Substitutions in a minibinder against the Gloeobacter protein Gll3034

The target is Gll3034 from Gloeobacter, possibly a single domain of it: MLPVIDTARLQLRPLVLADEDELCALWSDPEVVRYTSETPLAREVVQEMTRRWVQYNQHSGHGAWAIAVRESGAFAGYCFLRFLQETPDTELGYGLGKPFWGRGYMSETVRAVLDYGLGMGLTRIVAAAMPENVASWRVMERCGMRYEGIKEYKASSGKCYMDKYYAIESSFAAIGQTQP

The starting design is a 71-residue minibinder: MRKVTPEERKKIRKLVRENAKELKEKGVSDEELDELIEKGLEVAKKNGFEEAMGRIMQFILDVLPDKEDLR

Backbone model:
């Protein structure tokens, strides 16, 4: 089950069905989706994704968080840890609404989520970003992820990208151990 | 190998069955649905029931929403 994670300024809470409107607003903004879906997401798509993430959050400690500002309760964005097909690696993904950019919130979120994932026994967490999405891959670097080169990323749409890849490994994974 | 209970096997099959119509509308074949169940049962034996359910949910999430990327 996905936990609540508190940071200095943020609460990362599991997504709930009620977050659909906030996610719709987030993913309607062309600037927010520029380096992800590239075009705004339809409400029907957001509704289906929200429903599936809520179910997903019930299993294995993987899933998606809403990022809330603790003082105001404002919805700031999302972060996820998801299974990858055909590898034991976990993929990290994230995004913030434009009013919350430039405040260090993404780095604060990613540090907390990486600590959680490695702490629960994940061996290797990876993230990818388009090279032109400088803000995103700089967050990866600031949070201790190591650059692994340009690699092909195949999105769920089937579209292929040449992304900058970053990874962080547990000390157990670095010596070949996998937590039970 | 971990022991998978009859109840856990039923839940794995049920998760796939409940989503089968929608998955087939997206082009997943009956053979692919059977393979998803069998892979789920295999993961449950190797890594545990909760990981099997999570990986099936990831497959569903990859397929059912229209062609969107959440990076």
């Amino acid at each position: 089950m996905l936990p609540v994670i508190d940071t200095a300024r943020l609460q990362l809470r599991p997504l709930v069905l009620a977050d659909e409107d906030e996610l719709c607003a987030l993913w309607s903004d062309p600037e927010v989706v520029r380096y992800t879906s590239e075009t705004p997401l339809a409400r029907e798509v957001v509704q289906e994704m929200t429903r599936r993430w809520v179910q997903y959050n019930q299993h294995s400690g993987h899933g998606a968080w809403a990022i809330a500002v603790r003082e105001s309760g404002a919805f700031a964005g999302y972060c996820f840890l998801r299974f990858l097909q055909e590898t034991p690696d976990t993929e990290l993904g994230y995004g913030l609404g434009k009013p919350f950019w430039g405040r260090g919130y993404m780095s604060e979120t990613v540090r907390a989520v990486l600590d959680y994932g490695l702490g629960m026994g994940l061996t290797r967490i990876v993230a990818a970003a388009m090279p032109e999405n400088v803000a995103s891959w700089r967050v990866m670097e600031r949070c201790g992820m190591r650059y692994e080169g340009i690699k092909e990323y195949k999105a769920s749409s089937g579209k292929c990208y040449m992304d900058k890849y970053y990874a962080i490994e547990s000390s157990f994974a670095a010596i070949g151990q996998t937590q039970p | 190998m971990r022991k998978v209970t009859p109840e856990e096997r039923k839940k794995i099959r049920k998760l796939v069955r409940e989503n089968a119509k929608e998955l087939k509308e997206k082009g997943v074949s009956d053979e692919e649905l059977d393979e998803l169940i069998e892979k789920g049962l295999e993961v449950a034996k190797k890594n545990g029931f909760e990981e099997a359910m999570g990986r099936i949910m990831q497959f569903i999430l990859d397929v059912l929403p229209d062609k969107e990327d959440l990076r």

All structures, and all verdicts on whether binding rises, falls or holds, are computed rather than measured.

The binder bearing L64M and L70P is predicted to stick to the target far less well than the starting design. Binder L64, in helix 3, only grazes target E48 and R52, whereas L70, in the C-terminal tail, lies against the nonpolar side chains of target W27, L41 and M49. The mutant has no reliable bound arrangement. Proline may both shrink that hydrophobic contact and restrict the tail's backbone, but its effect cannot be separated from that of L64M.

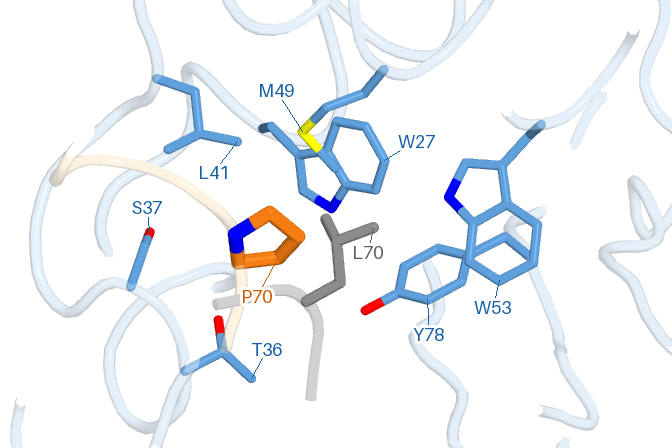
L70P is shown near target W27, L41 and M49, with the old side chain gray, the new one orange and target residues blue. In every panel, a dashed line is a polar contact in that particular model; the text follows the consensus of the predictions, so the two can differ.

R55L, also made on the starting design, is flagged for a large predicted loss of affinity. Binder R55, in helix 3, rests against target F83 and hydrogen-bonds to the backbone of target L84. Leucine could cover an aromatic ring, but its side chain is shorter and donates no hydrogen bond, which may be why this mutant cannot be placed on the target with confidence.

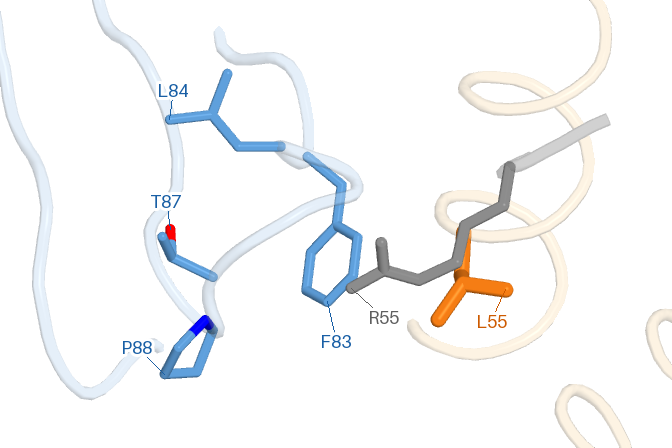
R55L is shown beside target F83, L84, T87 and P88.

With R71M installed, the design is expected to prove a far inferior binder. R71, the binder's last residue, contacts target T36, Y153 and Y161, forms a salt bridge with target D163, and hydrogen-bonds through its backbone to target Y78. No dependable complex emerges with methionine. Since methionine is also long and flexible, the likely missing ingredient is arginine's charged end.

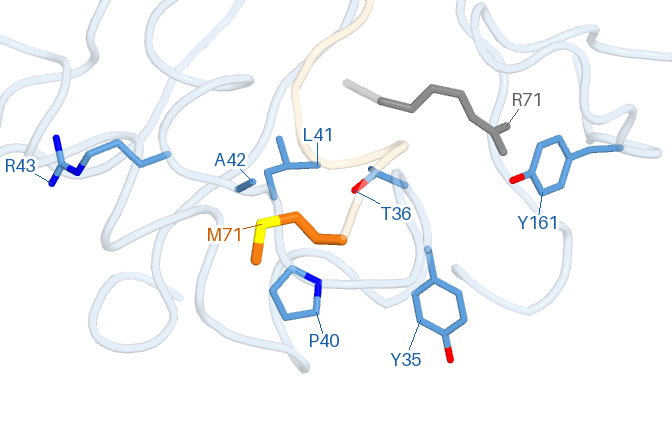
The R71M mutant is laid onto the earlier design's pose, with target Y35, T36, L41 and Y161 among the residues drawn.

Swapping in R2M and Q58P is predicted to leave the binder much weaker than the starting design. Binder R2, in the N-terminal loop, has no lasting contact with the target. Binder Q58, in helix 3, hydrogen-bonds to target Y56 and nestles among Y56, R82 and F83. The mutant finds no convincing fit. Proline is the likelier culprit, since it removes the side-chain amide and tends to break helices, though neither substitution is tested alone.

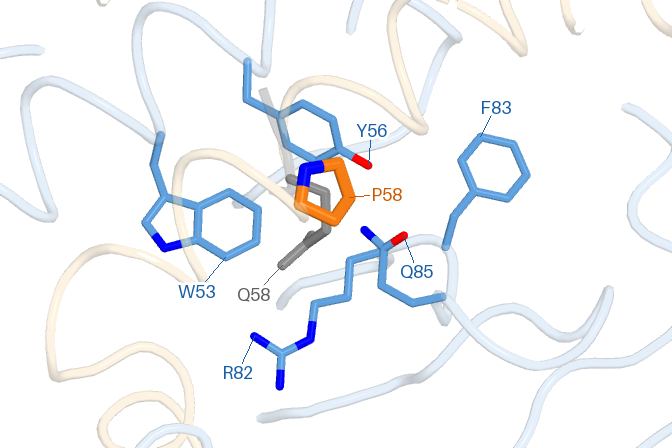
Q58P is shown among target Y56, R82 and F83.

Now the G54F mutant versus the starting design: the mutant is computed to bind far more weakly. Binder G54, in helix 3, lightly brushes target Y56, H59, S60 and F83. Sparse contact at a glycine need not mean there is room to fill. A phenyl ring here probably holds the helix off the surface, consistent with the lack of any trustworthy docked structure.

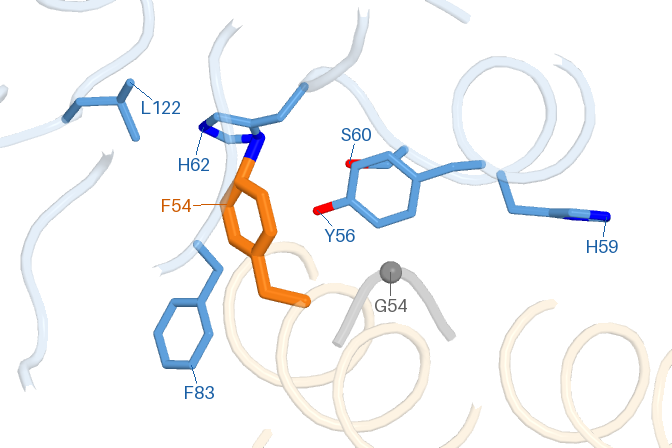
G54F is shown with target Y56, H59, S60 and F83.

Given N19D and P65V, the mutant is expected to surpass the starting design in binding the target. In binder helix 1, the hydrogen bond from N19 to target R52 becomes a salt bridge from D19. Just past helix 3, binder V65 lies against target E48 and M49, as the proline did. Elsewhere, binder R55 loses its hydrogen bond to target L84, I60 its contact with target R52, and D62 its salt bridge with target R82. The new charge pair or a less constrained tail could outweigh these losses, but the credit cannot be divided. Both substitutions are carried forward in what is now the best design so far.

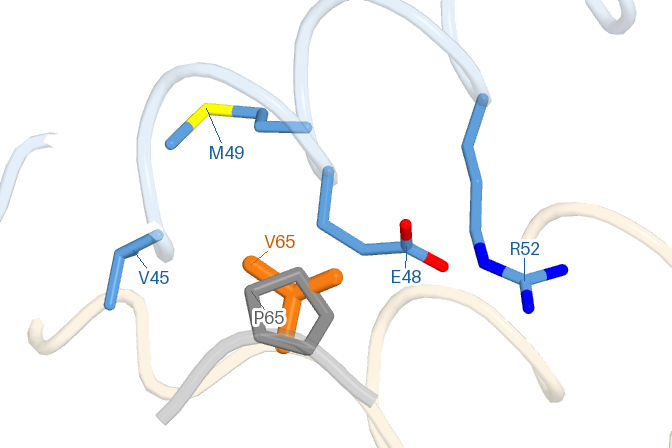
P65V is shown next to target V45, E48, M49 and R52.

The binder bearing L61R is modelled as holding the target far less tightly than the best design so far. Binder L61, in helix 3, sits against target R52 and W53. Arginine keeps those contacts but brings its positive charge close to target R82. Repulsion plausibly dominates, even though binder R55 regains its hydrogen bond to target L84 and binder R71 reaches target A128.

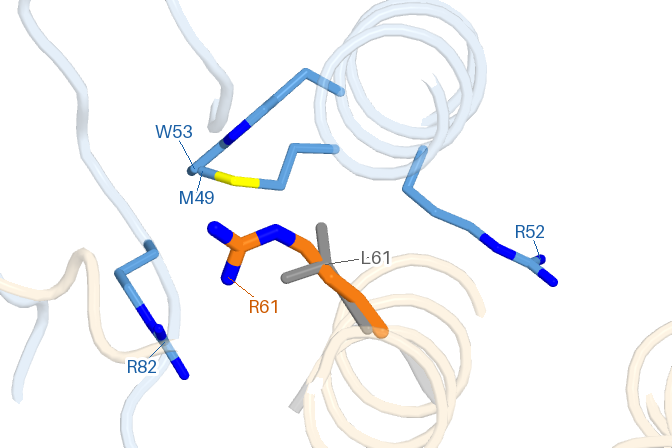
L61R is shown with target M49, R52, W53 and R82.

L64F is flagged as making little difference to predicted affinity. Binder L64 only skims target R52, while the larger phenylalanine lies against both E48 and R52. Binder E22 gains a salt bridge with target R51, and binder R55 and I60 recover their earlier contacts, but binder F59 loses touch with target Q85 and V65 with target E48. The gains and losses may roughly cancel, and the substitution is not kept.

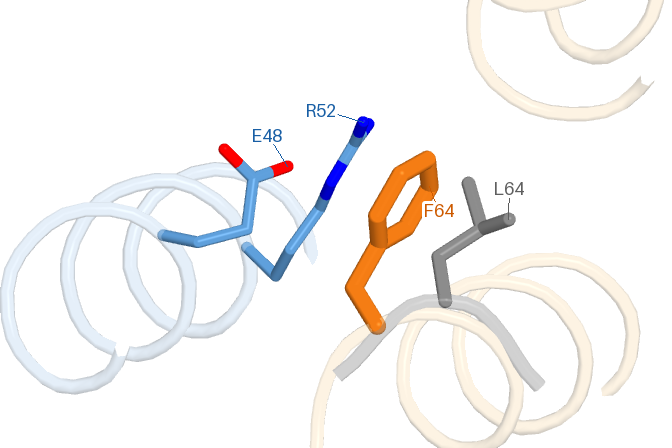
L64F is shown beside target E48 and R52.

With E51P installed, the binder is predicted to be greatly inferior to the best design so far. Proline at this helix 3 position still touches target F83, and binder R55 gains a hydrogen bond to the backbone of target Q85. However, binder E50 loses its hydrogen bond to target H59, and binder Q58 loses both its hydrogen bond and its packing with target Y56. Proline may distort or shift the helix, harming contacts well beyond its own position.

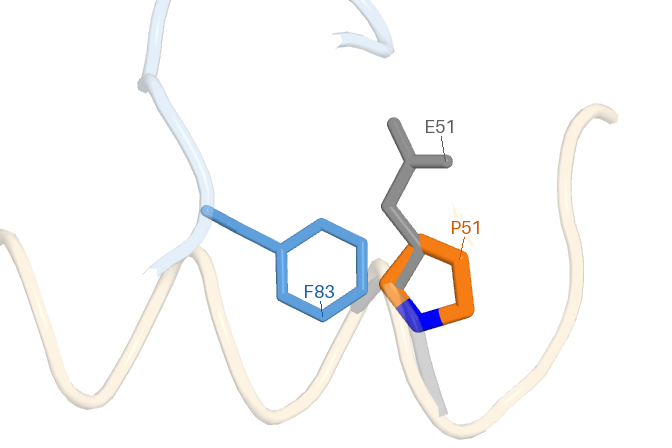
E51P is shown near target F83, with the old binder laid onto the new pose.

Swapping in G54T is expected to leave a weaker binder than the best design so far. Where glycine made only glancing contact, threonine hydrogen-bonds to target S60 and presses on target F83. Binder R55, Q58 and L61 also gain contacts, while binder F59 and D62 both let go of target Q85. Together with G54F, this suggests that bulk at position 54 disturbs the seating of helix 3, even when the new side chain finds partners.

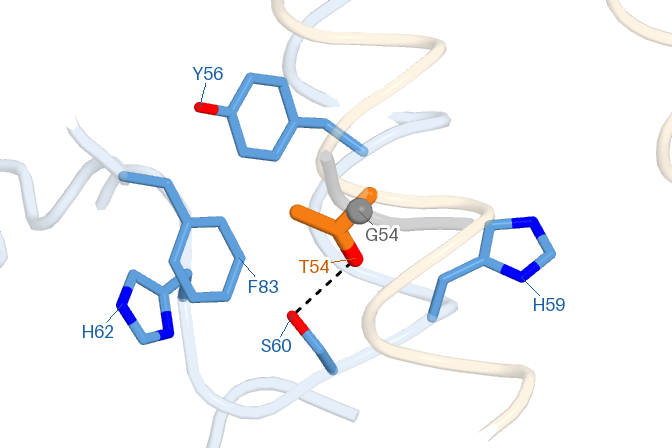
G54T is shown among target Y56, H59, S60 and F83.

Set against the best design so far, the mutant with D19T and E51K is computed to bind much more weakly. Threonine cannot keep the salt bridge from binder D19 to target R52, and lysine reverses the charge of a binder residue that lies on target F83. No credible complex results. Both substitutions make the binder more positive against an arginine-rich surface, so either could be responsible.

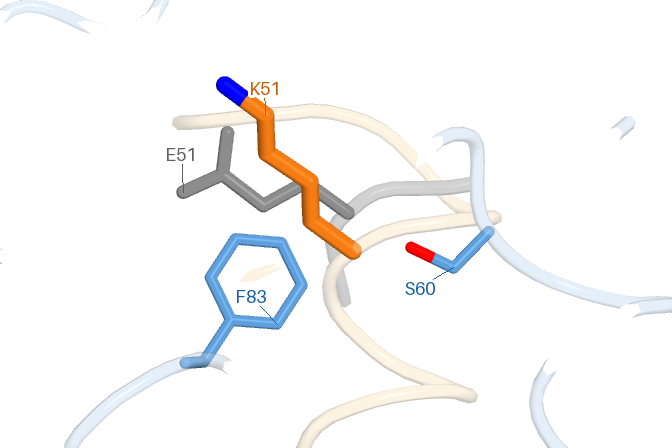
E51K is shown with target S60 and F83.

Given Q58F, the mutant is expected to fall far short of the best design so far in binding. Phenylalanine still contacts target Y56, R82 and F83, but cannot make glutamine's side-chain hydrogen bond to Y56. A new bond from the backbone of binder M57 to target Y56, and a restored salt bridge from binder D62 to target R82, apparently do not compensate. The site seems to prefer a slimmer, polar side chain.

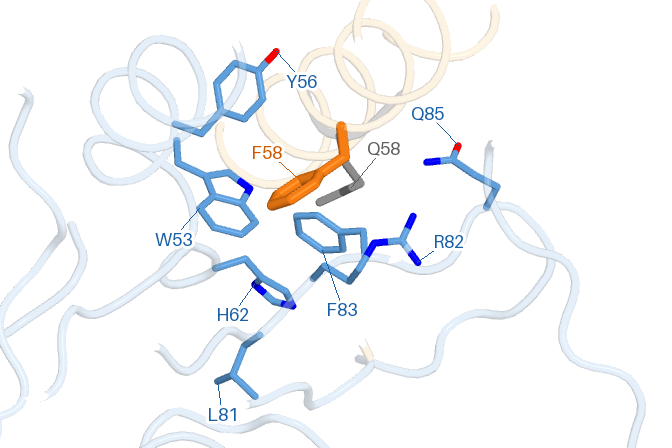
Q58F is shown among target W53, Y56, R82 and F83.

The binder bearing E68K is predicted to stick about as well as the best design so far. In the binder's tail, E68 makes only faint contact with target S37, A155, S157 and Y161. Lysine forms a salt bridge with target E38, hydrogen-bonds to the backbone of target T36, and lies along both of these, A155 and Y161. The richer contacts do not explain the unchanged outcome, and E68 is retained.

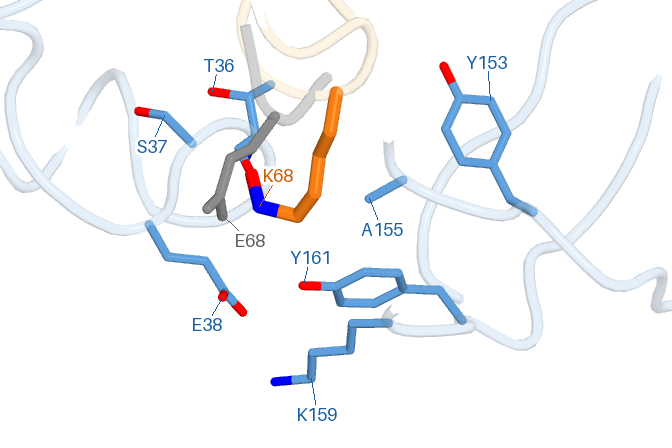
E68K is shown near target T36, E38, A155 and Y161.

D69Y is flagged for a predicted gain in affinity over the best design so far. In the binder's tail, D69 rests on target S37, whereas tyrosine reaches target L41, V45 and M49. Binder R71 also regains contact with target T36. An aromatic ring can cover this nonpolar patch as a short, charged aspartate cannot, which probably explains the gain. D69Y is carried forward with N19D and P65V.

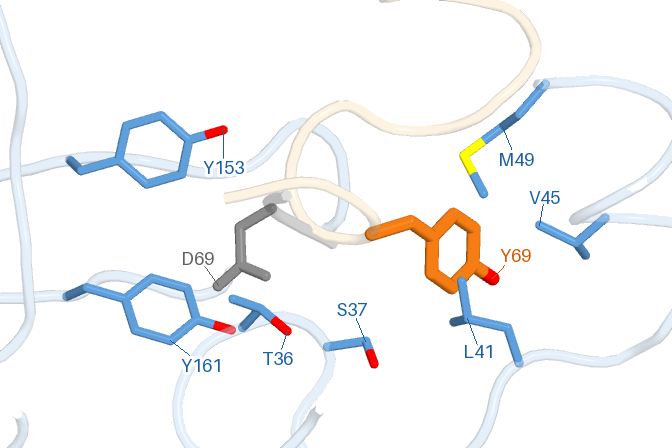
D69Y is shown with target S37, L41, V45 and M49.

With L64F installed on this Y69 design, the mutant is predicted to prove the superior binder. Phenylalanine again turns a light touch on target R52 into packing against E48 and R52. In binder helix 1, L15 now meets target H59, D19 hydrogen-bonds to target Q55, and E22 forms a salt bridge with target R51. Binder E50, F59 and D66 give up interactions with target H59, Q85 and S156, respectively. The same substitution made little difference alongside D69, so its value appears to depend on Y69, perhaps through how the tail is seated. This time L64F is kept.

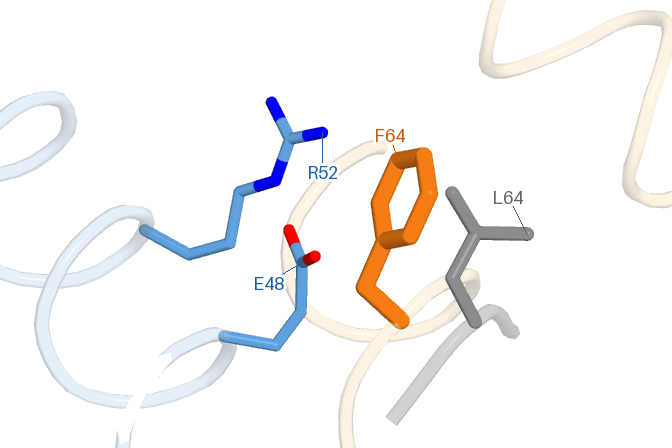
L64F in the Y69 design is shown beside target E48 and R52.

The best design overall carries N19D, L64F, P65V and D69Y. It is predicted to bind far better than the starting design, with a confidently modelled interface.

Its sequence is: MRKVTPEERKKIRKLVREDAKELKEKGVSDEELDELIEKGLEVAKKNGFEEAMGRIMQFILDVFVDKEYLR

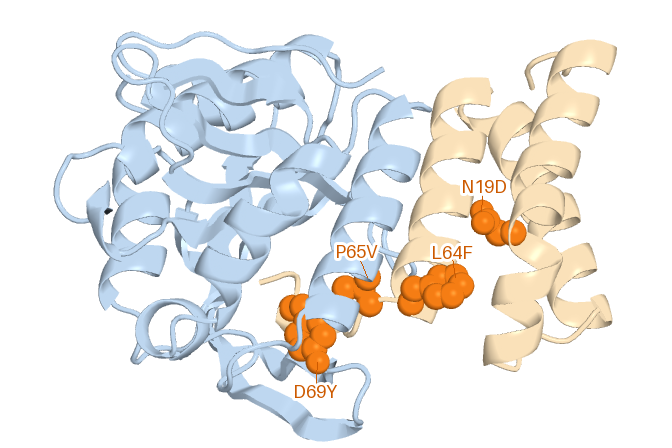
The whole final complex is shown with the target pale blue, the binder pale orange and the side chains that differ from the start as orange spheres.

The predictions favor a binder whose helix 3 lies close against target R52, W53, Y56, R82 and F83. On that helix they favor glycine at 54, a hydrogen-bonding glutamine at 58, a nonpolar leucine at 61, and E51 and R55 beside target F83. From helix 1, acidic residues at binder 19 and 22 complement target R52 and R51, although D19 is only seen to help together with V65.

Toward the binder's C-terminus, they favor tyrosine at 69 on the hydrophobic patch around target L41 and V45 and, with that in place, phenylalanine at 64 against target E48 and R52. They also favor keeping binder R71 paired with target D163, and probably leucine at 70, which ends up against target W53 and R82.

They disfavor proline in helix 3, added bulk at binder 54, phenylalanine at 58, positive charge at 61 near target R82, and nonpolar replacements for binder R55 or R71. Extra contacts alone are a poor guide to predicted binding, so each substitution is best judged in the design that will carry it.